Designing a small helical binder for an Agrobacterium MliC family protein

The target, an MliC family protein from Agrobacterium: MASIISMTATPLLADDITIPMPADTKVEHVDATYQCGQEKVTVTYINAGSVNLARLGMGDTIIVASSVIAASGAKYAGGPYVWWSKGEEAELYDVVKDPQMNAATHCSTVKG

The starting design, a 72-residue minibinder: SSSIYYLTAEELRAYQSFNPIFRVFLEKGFSDEEVREILRNKIFDDAASEEELDIYMKIFRIVREEYLEENQ

Co-folded model of the target and the binder:
Amino acid sequence: MASIISMTATPLLADDITIPMPADTKVEHVDATYQCGQEKVTVTYINAGSVNLARLGMGDTIIVASSVIAASGAKYAGGPYVWWSKGEEAELYDVVKDPQMNAATHCSTVKG
Amino acid sequence: SSSIYYLTAEELRAYQSFNPIFRVFLEKGFSDEEVREILRNKIFDDAASEEELDIYMKIFRIVREEYLEENQ
């Protein structure tokens, strides 16, 4: 609350985004980190009833992608990105760089 | 005049999810047929019905109308 003003050159703390859900909605989330070429992508998969999201962290950029129709796995679209999760693998499309969606970046979970 | 005030919930979710992607397609000058084929084959991997694709094409045309107004 008031601690923000005491910070010399200290950035403000970011707040969470809160989405109220109907009573008795079961909310689940799973965090995963992927290696996508030379970059890491952090993902939080959020499932709350009919709400199915993937929060993609790509460096300093955060994108919230919503579930879309997929033949297999789980696919999400948000911003200029399509994220397609298939088990421990995923494909990332950047529609700005690849408008025809011909060349996904292949990603794999980072786990010991 | 925006048509988004008369969308169903499903249509509005499609609008929110795809607005940025559709704007890229418009910037690249893709035709309606090219956009429909990218939706069918690449984004939905043949899992969407033609009726579902019609919904996304409706949304694409709404985004196009907005895009053209912003650039006029």

The site is a largely nonpolar surface of strands and loops. The binder's first helix lies across target Ala77, Pro80, Val95 and Pro99, while its second reaches target Val68, Ile69, Lys75, Met101 and Asn102. All structures and binding effects described here are computed, not measured. Each variant is made from the best design so far and compared with it.

Do Ile21Gln and Lys28Met together help, hurt or leave binding alone?

Prediction: They hurt badly. In the starting design, binder Ile21 rests against target Pro80 and Val95, and binder Lys28 against target Pro99. The variant cannot be placed reliably on the target. A polar amide may suit that greasy patch poorly, but either mutation could be responsible.

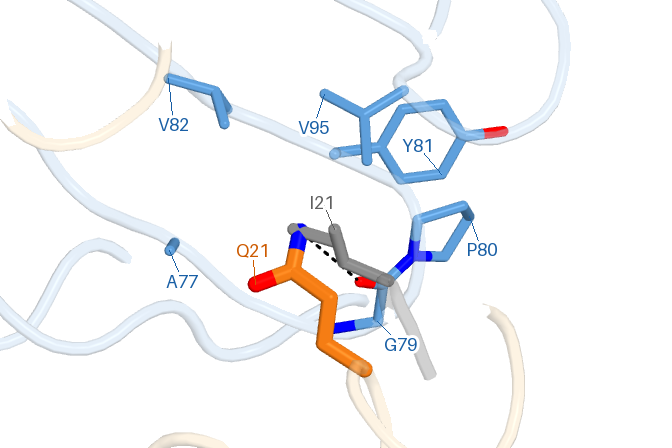
Ile21Gln near target Pro80 and Val95, with the old side chain gray, the new one orange and target residues blue. In every panel, a dashed line is a polar contact in that particular model; the discussion ignores those that don't recur across predictions.

What is the expected effect of Lys42Leu?

Prediction: Binding should diminish greatly. Binder Lys42, in the second helix, lies along target Met101 and hydrogen-bonds to its backbone and to target Asn102. Leucine's side chain cannot make such bonds, which may be why no convincing complex emerges.

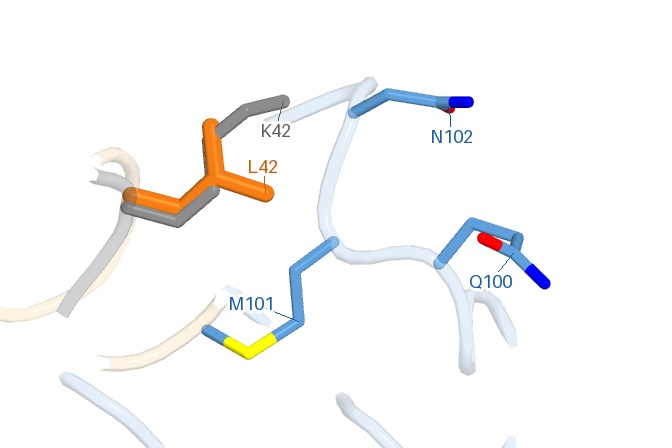
Lys42Leu beside target Gln100, Met101 and Asn102.

Could Phe25Arg with Lys42Leu give the binder a tighter hold?

Prediction: No, a far looser one, with no dependable binding arrangement. Arginine puts a charge where binder Phe25 meets nonpolar target Val95. Since Lys42Leu is already very damaging alone, the arginine's own effect is unclear.

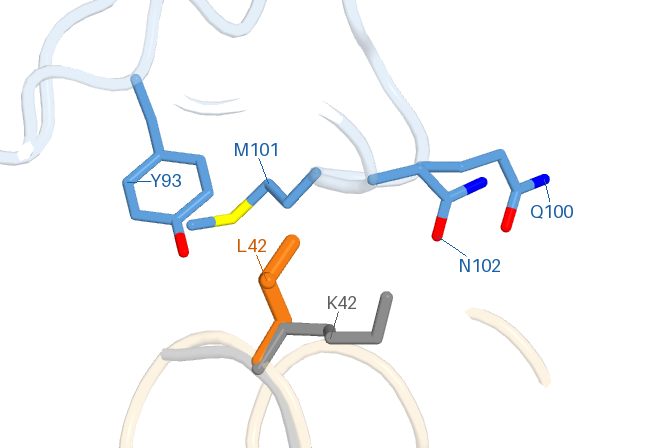
Lys42Leu near target Met101 and Asn102, with the variant overlaid on the earlier design's pose.

What do Phe30Thr and Glu52Ile mean for target engagement?

Prediction: Probably weaker engagement. The ring of binder Phe30, in a loop, covers target Pro99 and Gln100, whereas threonine only grazes Gln100. Binder Ile52, in the third helix, makes fuller contact with target Ile69 than glutamate does, so the lost ring seems the likelier cause.

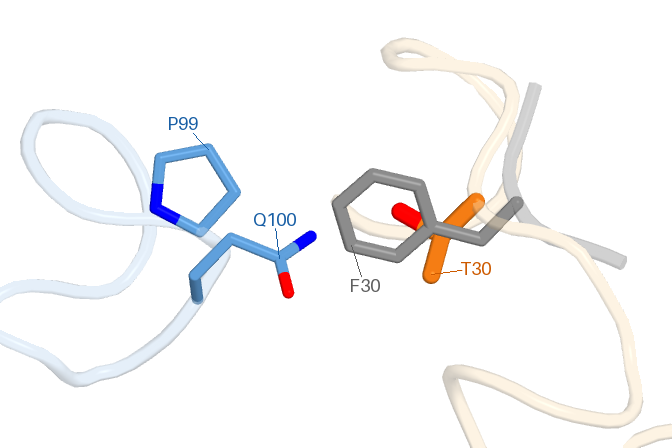
Phe30Thr beside target Pro99 and Gln100.

How would binding shift with Val24Met and Ala48Leu?

Prediction: It would likely weaken sharply. Binder Val24 sits against target Val95 and Val96, and binder Ala48 brushes target Ile69 from a loop. Both replacements are larger and might crowd the interface, but the variant's placement is too uncertain to tell.

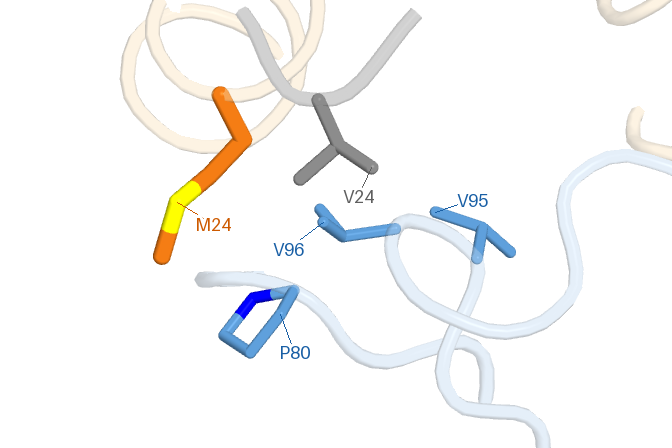
Val24Met near target Pro80, Val95 and Val96.

Is Phe44Ile with Glu52Val helpful, harmful or neutral?

Prediction: About neutral, so the starting design stays. Binder Phe44 presses against target Val68 and Ile69, while isoleucine only skims target Ile69 and Ala70. Binder Ala47 also loses target Ala71. New contacts may compensate: binder Val52 meets target Ala70, and binder Asp45 forms a backbone-to-backbone hydrogen bond with that same alanine.

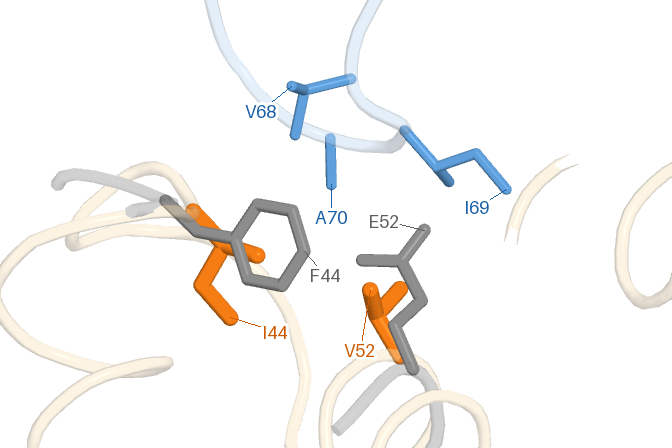
Phe44Ile and Glu52Val beside target Val68, Ile69 and Ala70.

What effect should Ser17Leu, Phe44Val and Ala47Leu have together?

Prediction: They should greatly diminish binding. The leucines add bulk where binder Ser17 approaches target Ala77 and binder Ala47 meets target Ala71, while valine removes the ring beside target Val68 and Ile69. With no trustworthy model of the complex, crowding and lost contact cannot be told apart.

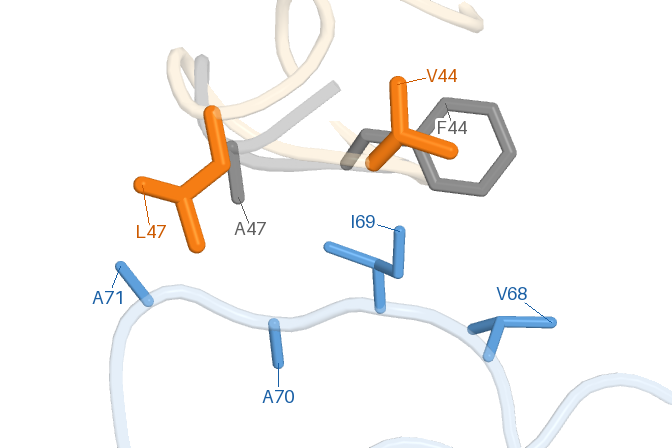
Ala47Leu and Phe44Val along target Val68 through Ala71.

Could Phe18Ala and Val24Tyr tighten the binder's grip?

Prediction: No, the grip is much looser, and the binder finds no clear position. Alanine removes the ring of binder Phe18 from target Val68 and Ala77, and tyrosine brings a large ring to target Val95 and Val96. Either a hollow or a bulge could unseat the first helix.

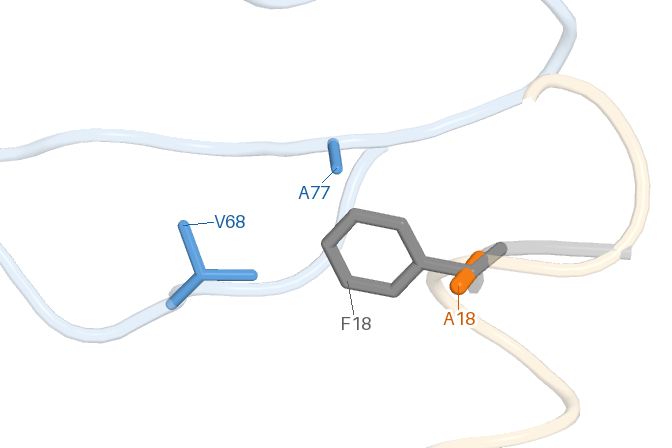
Phe18Ala near target Val68 and Ala77, with the variant overlaid on the earlier design's pose.

What is the consequence of Phe18Met for engagement?

Prediction: Probably weaker engagement. Methionine makes only light contact with target Ala77, and both it and binder Phe44 are now off target Val68. This suggests that the spot needs a broad, rigid ring as well as a hydrophobic group.

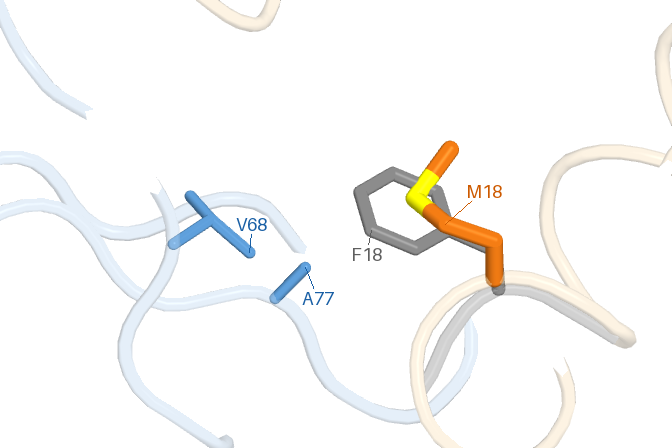
Phe18Met beside target Val68 and Ala77.

How would binding change if the binder took on Lys28Glu?

Prediction: It would probably not shift, and the mutation is not kept. Glutamate leans on target Pro99 as lysine does, and binder Val24 now reaches that proline too. Charge seems to matter little here, perhaps because the side chain's carbon stem supplies the contact.

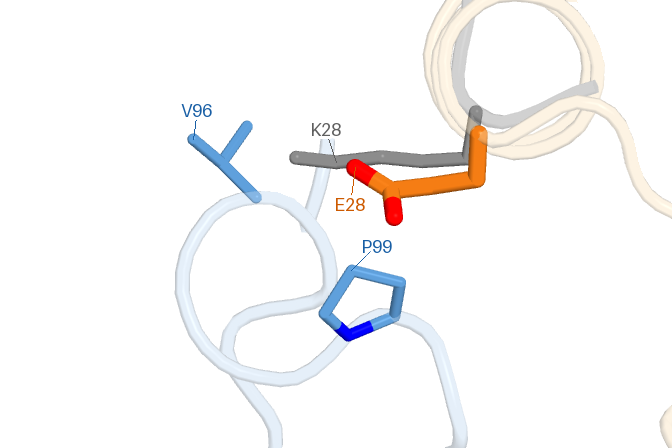
Lys28Glu near target Val96 and Pro99.

Do Pro20Tyr and Phe25Trp help, hurt or make no difference?

Prediction: They help, and this becomes the best design so far. Binder Tyr20 keeps the proline's contact with target Gly79 and adds target Pro80. Binder Trp25 still covers target Val95 but extends to target Pro99, hydrogen-bonding to its backbone, which a phenylalanine ring cannot do. Binder Asp45 trades target Ala71 for a salt bridge with target Lys75, and binder Phe44 slips off target Val68. Both new rings plausibly contribute, though neither is tested alone.

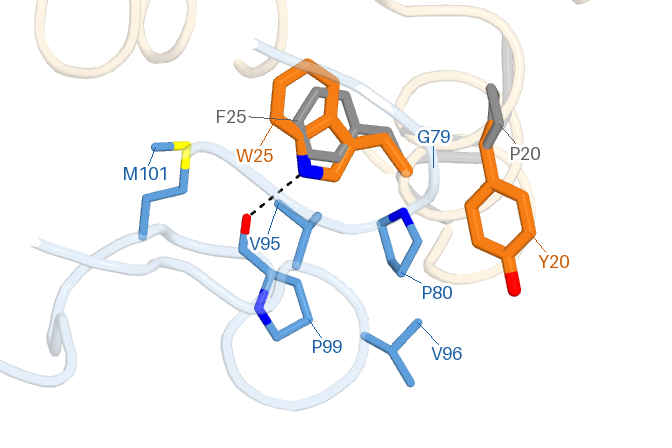
Phe25Trp and Pro20Tyr with target Gly79, Pro80, Val95 and Pro99.

In short, what is expected of Phe18Leu with Trp25Ile?

Prediction: Greatly diminished binding. Binder Leu18 leaves target Val68 and hardly reaches target Ala77, while binder Ile25 has no lasting contact. The hydrogen bond from binder Lys42 to the backbone of target Met101 also goes. Shrinking both rings probably deprives the first helix of much of its support.

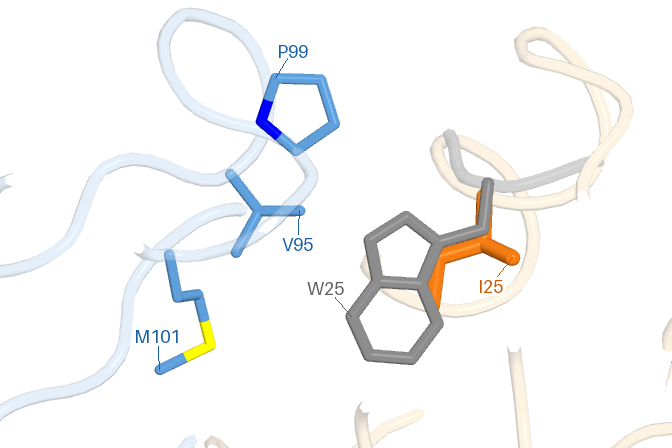
Trp25Ile near target Val95, Pro99 and Met101.

Could Arg13Ala, Val24Ile and Ala47Gly give a tighter hold?

Prediction: No, a looser one. Binder position 13 has no persistent contact either way, and binder Ile24 adds target Pro80 to its neighbours. Binder Gly47 only brushes target Ile69 and Ala71, and the salt bridge to target Lys75 disappears. Glycine may make the loop too flexible, though its effect is not isolated.

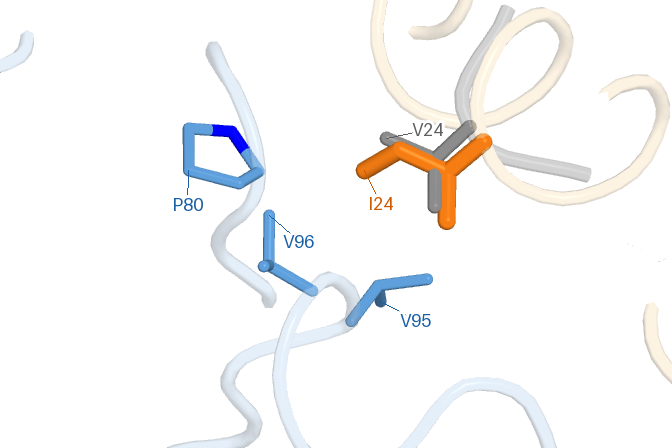
Val24Ile beside target Pro80, Val95 and Val96.

What does Phe44Trp do to target engagement?

Prediction: Engagement is probably much weaker. Tryptophan keeps the contact with target Ile69 and even hydrogen-bonds to its backbone, while binder Lys42 loses a backbone hydrogen bond to target Lys75. The larger ring may displace the second helix, but these contacts do not explain so large a drop.

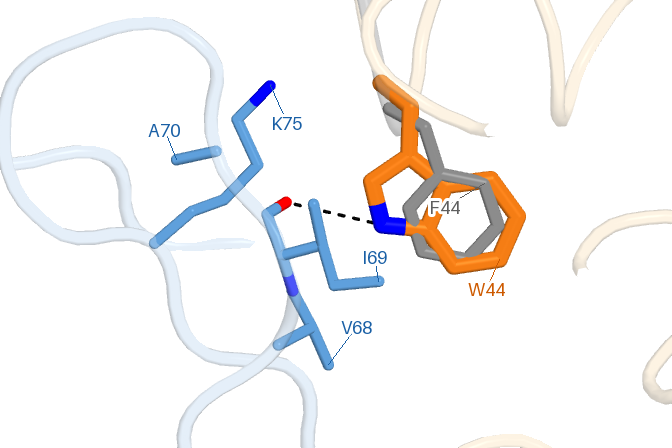
Phe44Trp among target Val68, Ile69, Ala70 and Lys75.

How would binding respond to Ser17Thr and Asp45His?

Prediction: It would probably stay much the same, and neither is carried forward. Binder Thr17 settles against target Ala77. Binder His45 replaces the salt bridge to target Lys75 with a hydrogen bond and still touches target Trp84. The effects may each be small, or may cancel.

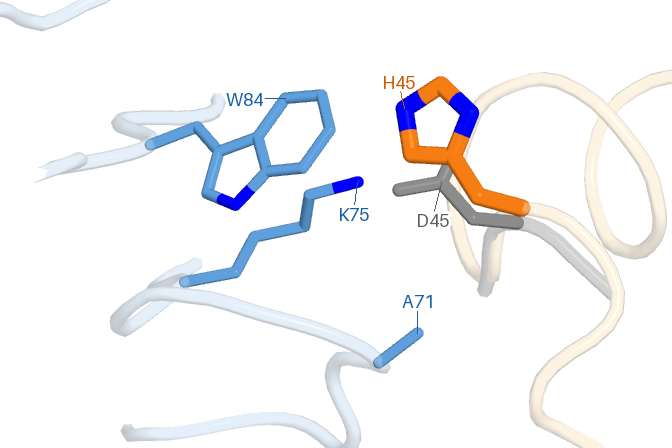
Asp45His near target Ala71, Lys75 and Trp84.

How does Ile43Leu rate: helpful, harmful or neutral?

Prediction: Helpful, and it joins the best design so far. Binder Leu43 retains the backbone hydrogen bond to target Lys75 and the contact with target Met101, and also reaches target Val82. Binder Phe44 regains target Val68. Branching farther from the backbone seems to fit this nonpolar spot better, even though target Lys75 loses its bonds to binder Lys42 and Asp45.

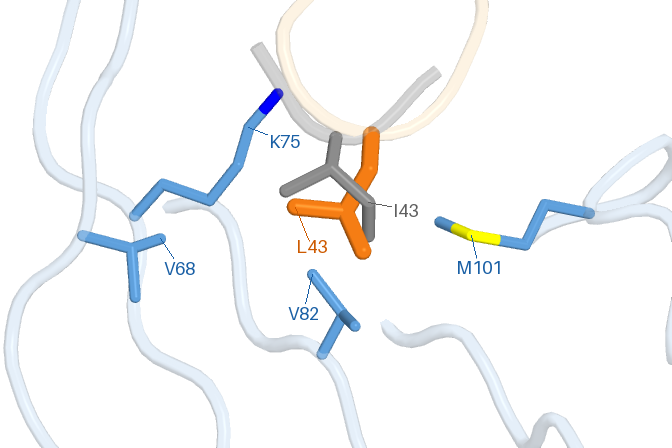
Ile43Leu among target Val68, Lys75, Val82 and Met101.

What is the expected effect of Lys28Asn, Ile38Leu and Asp45Gly?

Prediction: Binding should diminish. Binder Asn28 stays against target Pro99, but binder Trp25 no longer nestles against it. In the second helix, binder Leu38 keeps target Gln100 and loses target Met101, and binder Gly45 gives up the aspartate's faint contacts. Any of these losses could contribute.

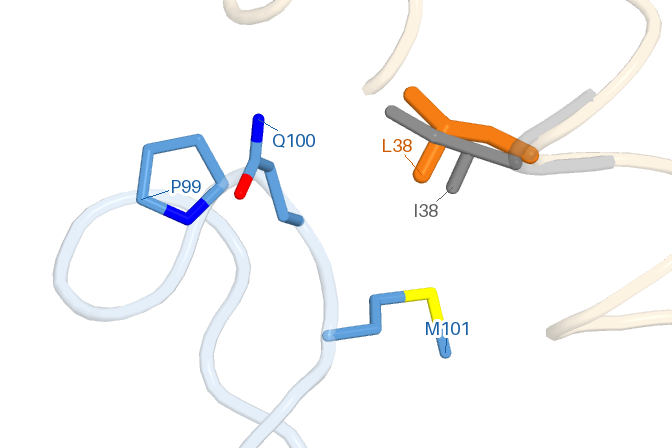
Ile38Leu beside target Pro99, Gln100 and Met101.

Could Ser17Ala, Lys28Asn and Glu52Asp tighten the hold?

Prediction: Yes, the hold is tighter, and all three are kept. Binder Ala17 sits snugly on target Ala77, which serine only grazes. Binder Asn28 and Asp52 preserve the existing contacts with target Pro99 and Ile69, respectively. A methyl group may suit the target's alanine better than a hydroxyl does, but the gain belongs to the set.

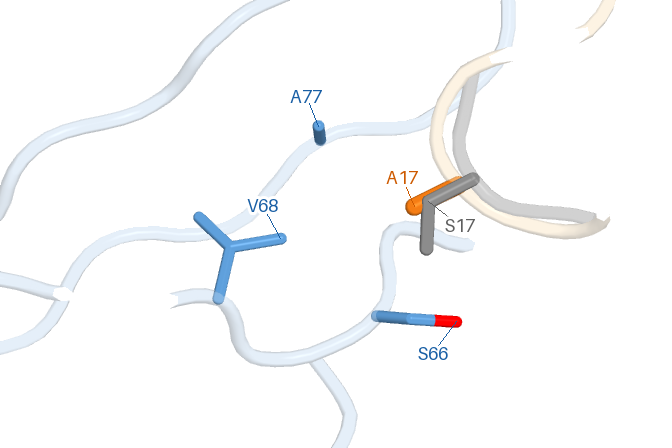
Ser17Ala near target Ser66, Val68 and Ala77.

The best design overall carries Ser17Ala, Pro20Tyr, Phe25Trp, Lys28Asn, Ile43Leu and Glu52Asp. Its interface is modelled with confidence, and it is predicted to bind far better than the starting design.

Its sequence: SSSIYYLTAEELRAYQAFNYIFRVWLENGFSDEEVREILRNKLFDDAASEEDLDIYMKIFRIVREEYLEENQ

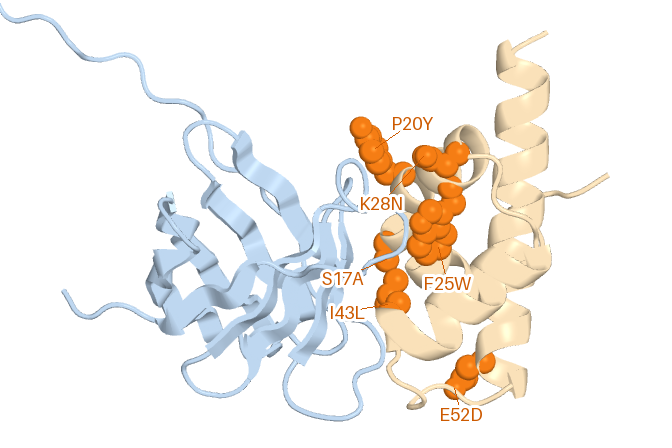
The final complex, with the target pale blue, the binder pale orange and side chains that differ from the start as orange spheres.

What does this target want from a binder? The predictions favor a first helix with broad aromatic and nonpolar contacts. Binder Phe18 covers target Val68 and Ala77, and every variant replacing it fares worse. Binder Tyr20 and Trp25, favored as a pair, reach target Pro80 and Pro99, with binder Ile21 and Val24 between them on target Val95. Alanine fits at binder position 17, position 28 tolerates either charge, and the ring of binder Phe30 appears worth keeping.

In the binder's second helix, the predictions favor Lys42, whose long, polar-tipped side chain lies on target Met101 and bonds to target Asn102, and Leu43, which reaches target Val82. Binder Phe44 supplies a nonpolar surface for target Val68 and Ile69, while a salt bridge to target Lys75 seems dispensable. The clearest things to avoid in the binder are leucine at 42, tryptophan at 44 and loss of the ring at 18. Glutamine at 21, bulkier residues at 24 and glycine at 45 or 47 are also suspect, although each is tested only alongside other mutations.